The target is an FCD domain-containing protein from Rhizobium.

Target sequence: MAEKEASSESFQIGLKSLLDRHPELRPYVPVASRWTELIETYGDALMAKAKWQSDTSDHEMILDHYVAVCDELEATLLANFRAEGW

Starting nanobody (VHH), numbered sequentially along the chain: QVQLQESGGGLVQPGGSLRLSCAASGFTFGFSRMNWVRQAPGEGREWVSSINGDGSETYYADSVKGRFTIARDNVKNTLYLLMDSLKSDDTAVYYCARSPGWLRPGTRVYLSWGQGTQVTVSS

All structures and changes in binding described here are computed predictions, not measurements.

The first variant combines Phe31Tyr in the binder's CDR1 with Thr107Arg in CDR3, and predicted affinity falls. In the starting design, Phe31 rests against target Met61, Ile62 and His65, while Thr107 lies against target Glu37. The variant cannot be placed reliably on the target, so its contacts are unknown. A hydroxyl may be costly to bury beside methionine and isoleucine, but either mutation could be responsible.

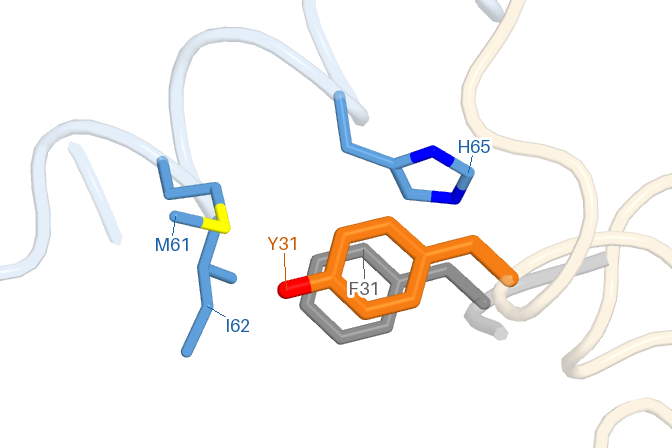
Phe31Tyr beside target Met61, Ile62 and His65, with the old side chain in gray, the new one in orange and target residues in blue. Throughout, dashed lines are the polar contacts of just the one model drawn; the discussion ignores those that don't recur across predictions.

Pairing Phe31Tyr with Arg98His also comes out behind the starting design in the prediction. Binder Arg98, in CDR3, originally forms a salt bridge with target Glu72. Histidine is shorter and mostly neutral, making it an unlikely replacement in that ion pair. No dependable complex emerges, and the two mutations' effects cannot be separated.

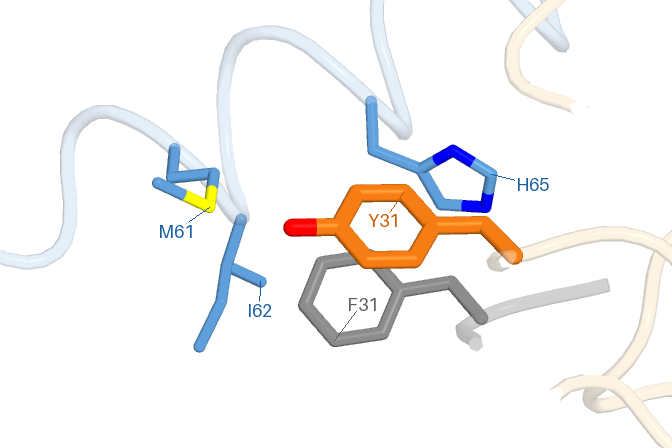
Phe31Tyr with target Met61, Ile62 and His65.

With Arg98Leu alone, the nanobody is expected to be a weaker binder. Leucine keeps some of arginine's hydrocarbon character but has no charge to offer target Glu72. The variant's position on the target is uncertain, though loss of the salt bridge is the simplest explanation.

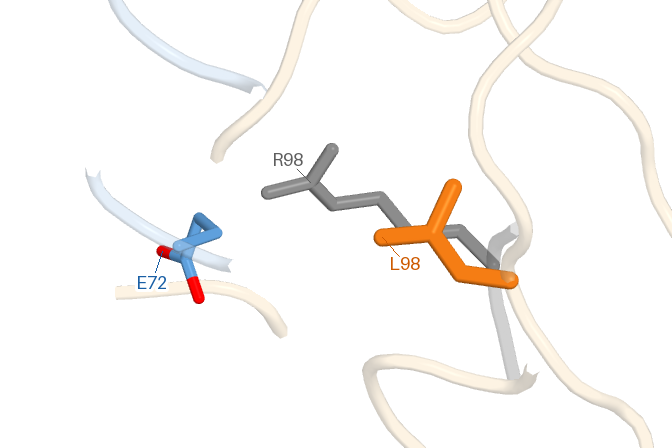
Arg98Leu and target Glu72.

Trp102Arg, in CDR3, leaves predicted affinity about where it started. Tryptophan spreads across target Thr41, Asp44, Ala45, Tyr66 and Val69, whereas arginine only grazes Ile62 and Tyr66. Elsewhere, binder Arg104 gains a salt bridge to target Asp44, and binder Arg108 a backbone hydrogen bond to target Glu37. These gains may offset the lost packing. The starting sequence remains the best design so far.

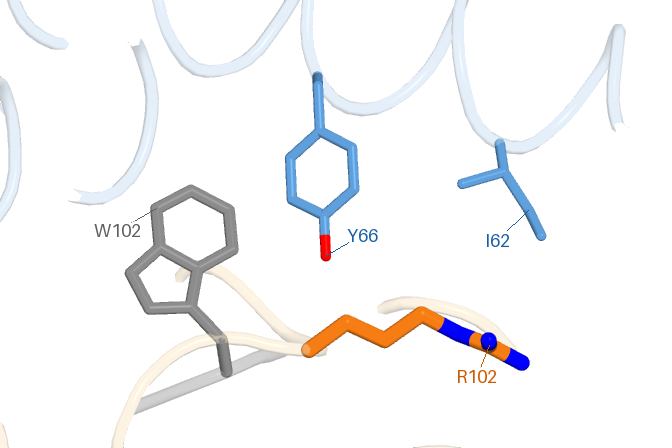
Trp102Arg near target Ile62 and Tyr66, with the old binder overlaid on the new pose.

The combination of Phe31Ile and Arg108Asn is disfavored by the calculation. Isoleucine stays hydrophobic but replaces the flat ring against target Met61, Ile62 and His65 with a branched shape. Asparagine removes a positive charge that only brushes target Glu37. Phe31 has more contact to lose, but with two mutations and no trustworthy structure, the cause stays open.

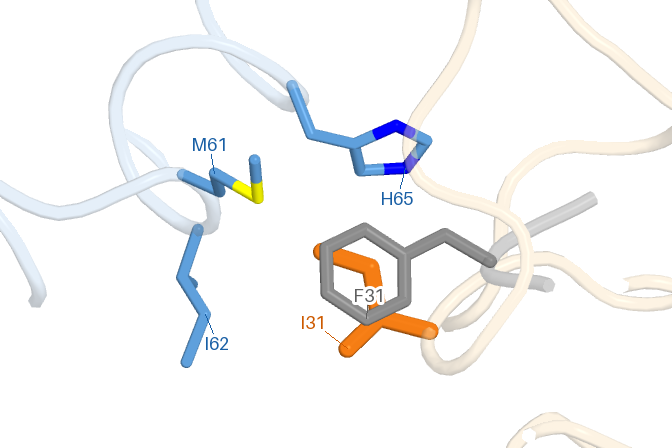
Phe31Ile beside target Met61, Ile62 and His65.

Thr107His makes no appreciable difference to predicted affinity. Histidine keeps threonine's contact with target Glu37 and adds a hydrogen bond to Glu40. Binder Arg104 also gains a hydrogen bond to target Ser10 and a salt bridge to Asp44. The extra contacts bring no evident benefit, perhaps because polar groups must give up water to pair with each other. The mutation is not kept.

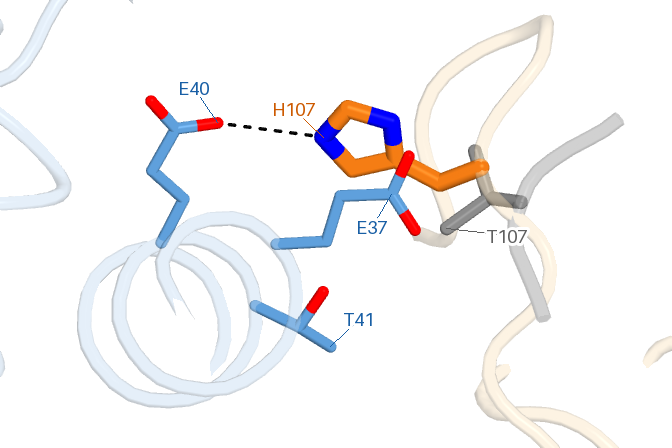
Thr107His with target Glu37, Glu40 and Thr41.

With Trp102Leu, predicted affinity rises. In place of tryptophan's broad contact with two helical stretches of the target, leucine settles against His65 and Tyr66 and makes a backbone hydrogen bond to Tyr66. Its binder neighbors gain too: Gly101 forms a backbone hydrogen bond to target His65, and Leu103 takes over contact with target Asp44 and Ala45. The smaller hydrophobic side chain appears to let the whole loop seat differently. This variant becomes the best design so far.

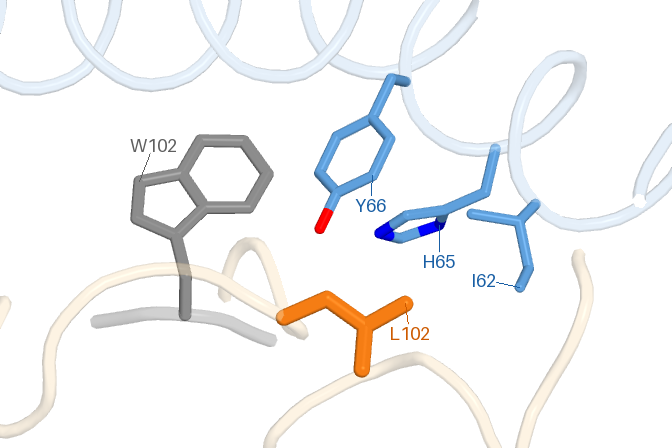
Trp102Leu near target Ile62, His65 and Tyr66, with the old binder overlaid on the new pose.

Adding Phe31Gln and Val109Lys to the Leu102 design lowers predicted affinity sharply. Beforehand, binder Phe31 touches target Met61 and His65, and Val109 in CDR3 nestles against target Glu37, Leu38 and Thr41. Afterward, no arrangement is predicted with confidence. Both mutations put polar groups where nonpolar side chains were packed, and either could be costly. A nearby glutamate does not guarantee that a lysine has room to pair with it.

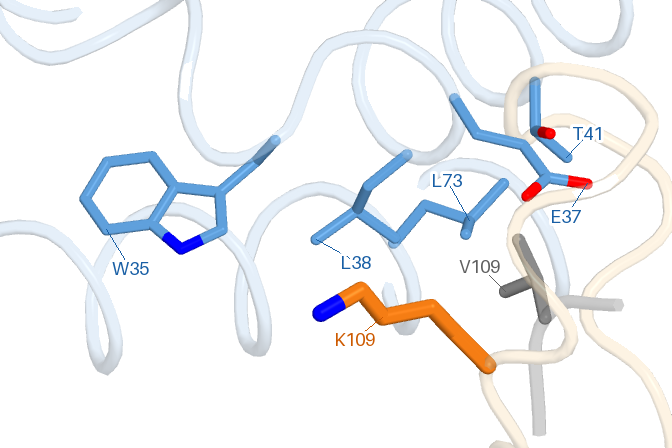
Val109Lys overlaid on the earlier design's pose, with target Trp35, Glu37, Leu38, Thr41 and Leu73.

Gly101Met comes out behind the best design so far in the prediction. Glycine makes the backbone hydrogen bond to target His65 and can adopt conformations that other residues find difficult. Methionine may crowd the site or strain the loop, although the modelled complex is too uncertain to tell.

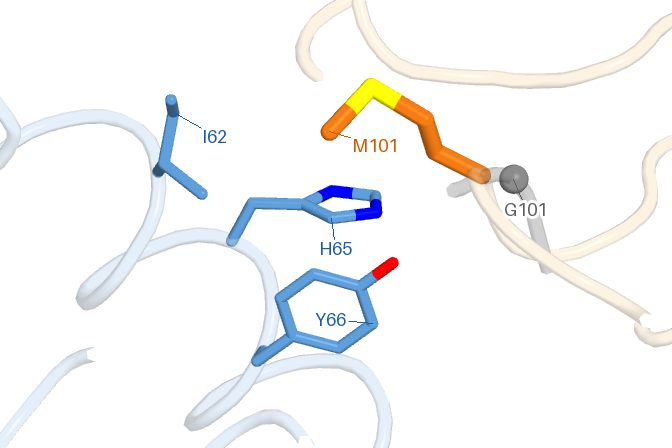
Gly101Met beside target Ile62, His65 and Tyr66.

The calculation rates Leu102Val about level with the best design so far. Valine touches target Asp44 and Tyr66, giving up leucine's contact with His65 and its backbone hydrogen bond to Tyr66. Binder Gly101 loses its hydrogen bond as well, and Leu103 shifts from target Asp44 and Ala45 to Thr41. The loop seems to have more than one workable arrangement, so those hydrogen bonds alone may not explain leucine's advantage over tryptophan. Leu102 stays.

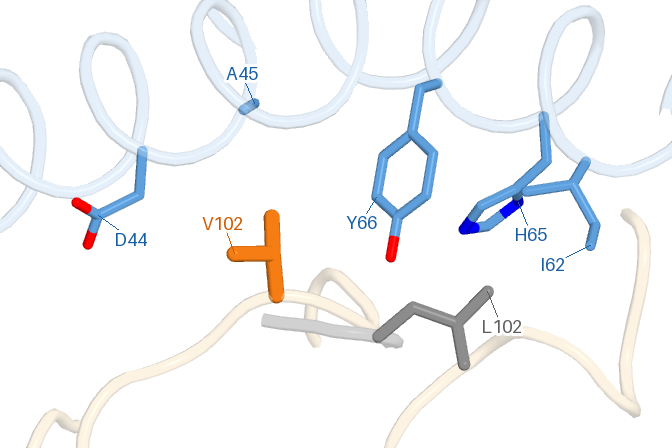
Leu102Val among target Asp44, Ala45, Ile62, His65 and Tyr66.

Predicted affinity is lower for Arg98Tyr. Tyrosine can donate a hydrogen bond, but its rigid, neutral side chain cannot reproduce the salt bridge to target Glu72. The variant has no well-defined placement. As with leucine at this position, the missing charge is a likely cause.

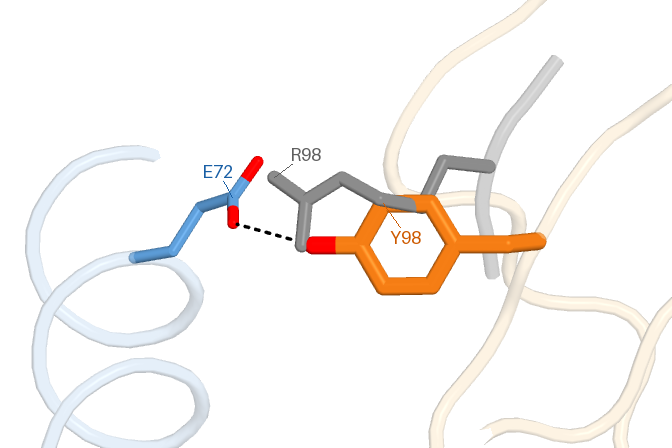
Arg98Tyr and target Glu72.

Leu103Tyr is essentially neutral in the prediction. Leucine lies against target Asp44, Ala45 and Tyr66, while tyrosine finds no consistent partner. Binder Pro100 also loses contact with target Val69, and binder Gly101 and Leu102 lose theirs with His65. The contacts do not explain why these losses cost so little. Leu103 is retained.

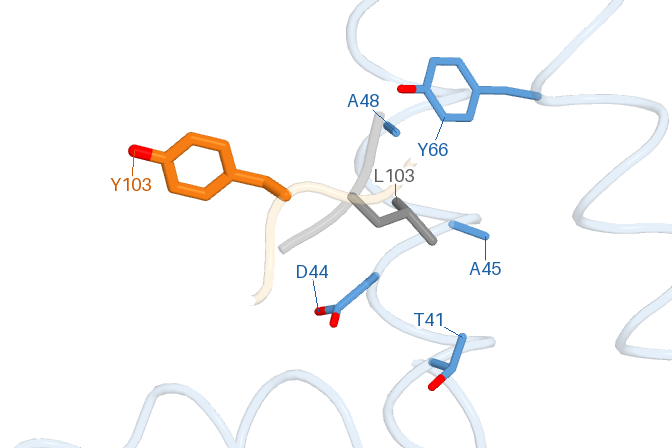
Leu103Tyr with target Thr41, Asp44, Ala45, Ala48 and Tyr66.

Arg98His, now made alone on the Leu102 design, is expected to give a weaker binder. No reliable structure shows what replaces the salt bridge to target Glu72. Leucine, tyrosine and histidine are all disfavored here, which suggests that the position needs arginine's positive charge, probably together with its reach.

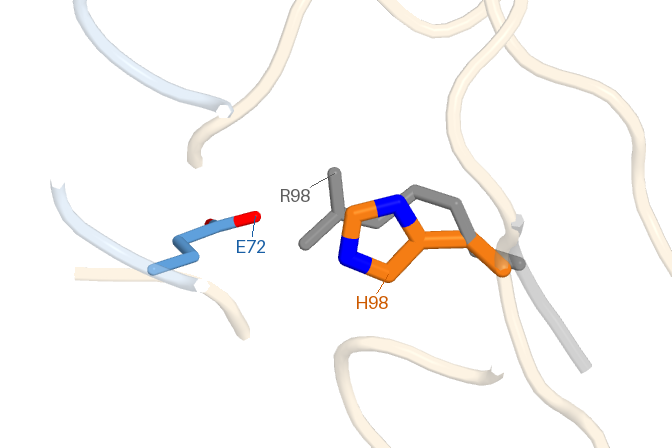
Arg98His and target Glu72.

Thr28Phe together with Arg108Lys leaves predicted affinity about the same. Binder Thr28, in CDR1, has no lasting contact, whereas phenylalanine reaches target Met61, Asp64 and His65. Lysine preserves the backbone hydrogen bond from position 108 to target Glu37, but binder Leu103 loses contact with target Tyr66. Gains and losses may cancel, or each may be small. Neither mutation is carried forward.

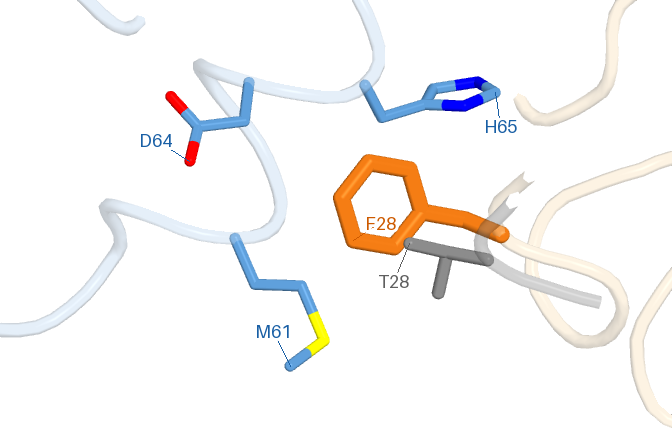
Thr28Phe beside target Met61, Asp64 and His65.

Leu111Trp, in CDR3, is strongly disfavored by the calculation. Leucine fits against target Glu72 and Leu73, right where binder Arg98 makes its salt bridge. With tryptophan, the prediction settles on no convincing complex. Both residues are hydrophobic, so size and shape are the likelier problem: the indole may not fit, and could disturb the neighboring ion pair.

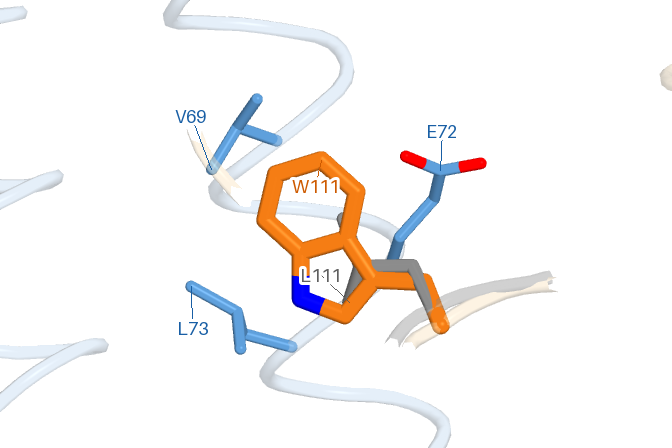
Leu111Trp overlaid on the earlier design's pose, with target Val69, Glu72 and Leu73.

Predicted affinity falls with Gly101Ala. The binder's placement becomes uncertain, leaving the fate of the backbone hydrogen bond to target His65 unknown. Alanine adds only a methyl group, yet it is disfavored as methionine is. This points to a need for glycine's backbone freedom, or to a space too tight for a side chain.

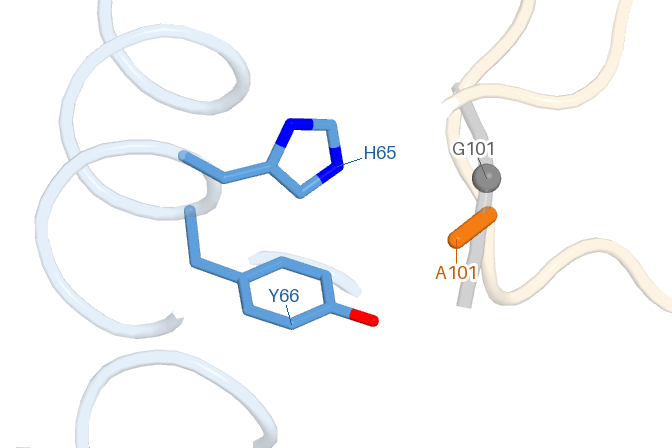
Gly101Ala near target His65 and Tyr66.

Ser32Tyr, in CDR1, is expected to make a much stronger binder. Serine has no stable contact with the target, while tyrosine lies against His65 and Val69. These target residues are about one helical turn apart, so they present a shared surface that an aromatic ring can cover. The gain plausibly comes from filling unused space without sacrificing other contacts. The best design so far now carries Tyr32 and Leu102.

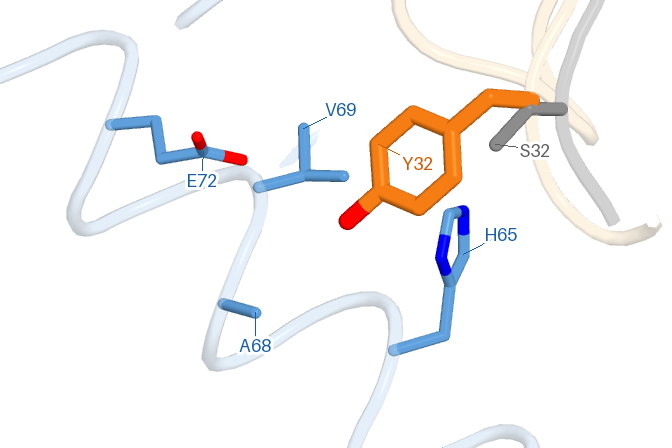
Ser32Tyr with target His65, Ala68, Val69 and Glu72.

On that background, Pro105Arg plus Thr107Arg comes out ahead in the prediction. Proline makes no persistent contact, but Arg105 lies along target Glu40, Thr41 and Asp44 and forms salt bridges with both acids. Binder position 107 trades packing against target Thr41 for a glancing contact with Glu37, and binder Val109 also loses Thr41. Arginine's long, positively charged side chain suits this acidic helix face. The contacts make Arg105 the more likely contributor, but no variant isolates it. Both mutations join the best design so far.

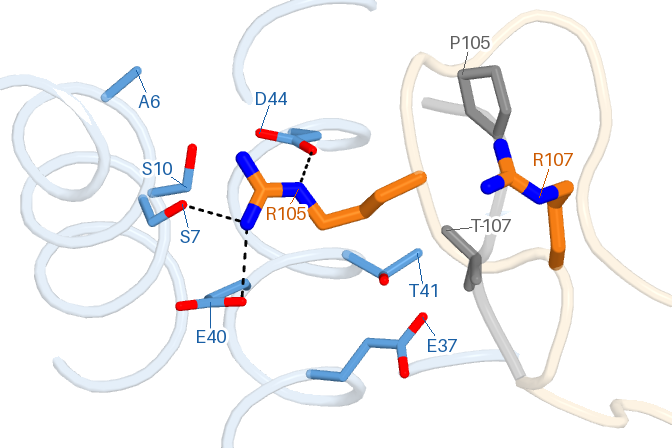
Pro105Arg and Thr107Arg with target residues including Glu37, Glu40, Thr41 and Asp44, the old binder overlaid on the new pose.

Gly106Ala produces no clear change in predicted affinity. Glycine makes a backbone hydrogen bond to target Glu37, whereas alanine keeps no regular contact. That bond seems to matter little, and this glycine is more tolerant of alanine than binder Gly101 is. The mutation is not adopted.

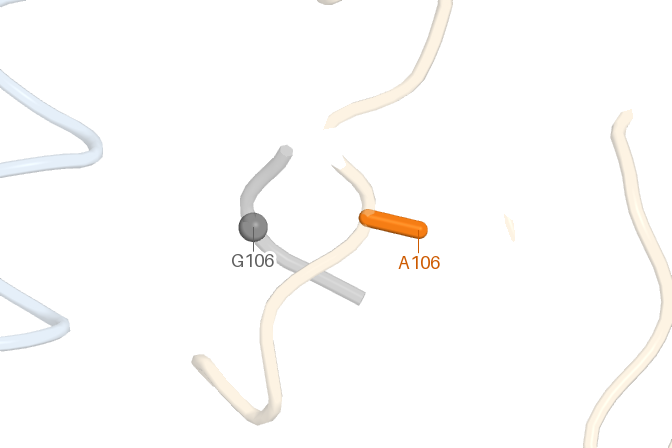
Gly106Ala with the old binder overlaid on the new pose and no target residue close enough to draw.

The best design overall carries Ser32Tyr, Trp102Leu, Pro105Arg and Thr107Arg. Its predicted affinity is far higher than that of the starting nanobody, and its interface is modelled with moderate confidence.

Final sequence: QVQLQESGGGLVQPGGSLRLSCAASGFTFGFYRMNWVRQAPGEGREWVSSINGDGSETYYADSVKGRFTIARDNVKNTLYLLMDSLKSDDTAVYYCARSPGLLRRGRRVYLSWGQGTQVTVSS

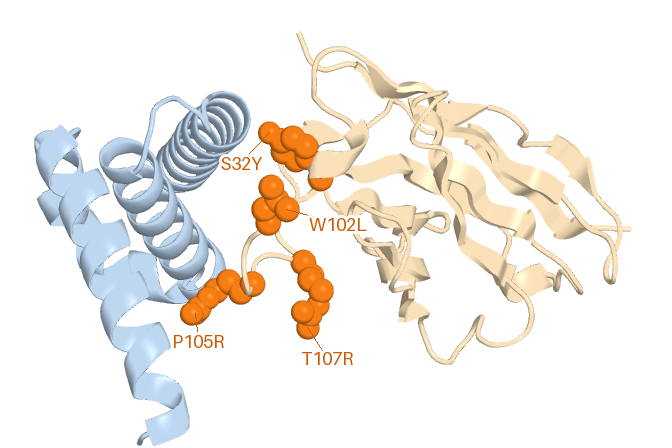
The whole final complex, with the target in pale blue, the binder in pale orange and the side chains that differ from the start as orange spheres.

The predictions favor a binder that packs closely along the target's helical surface from Met61 to Leu73 and brings positive charge to its acidic residues. Tyrosine at binder position 32 covers target His65 and Val69 and gives the largest predicted gain. A compact hydrophobic residue at 102, leucine or valine, suits the area around target Tyr66, with glycine preferred at 101. Binder Arg98 pairs with target Glu72, and Leu111 fits alongside it against Glu72 and Leu73. On the target's acidic face from Glu37 to Asp44, arginines at binder positions 105 and 107 are favored as a pair, with Arg105 making the salt bridges.

The calculations argue against removing the charge at binder position 98, adding a side chain at 101 or enlarging 111 to tryptophan. They also support keeping the nonpolar Phe31 and Val109, although those are changed only in double mutants. Binder positions 28, 103 and 106 look more permissive for the substitutions tried, since contacts come and go there with little change in predicted affinity.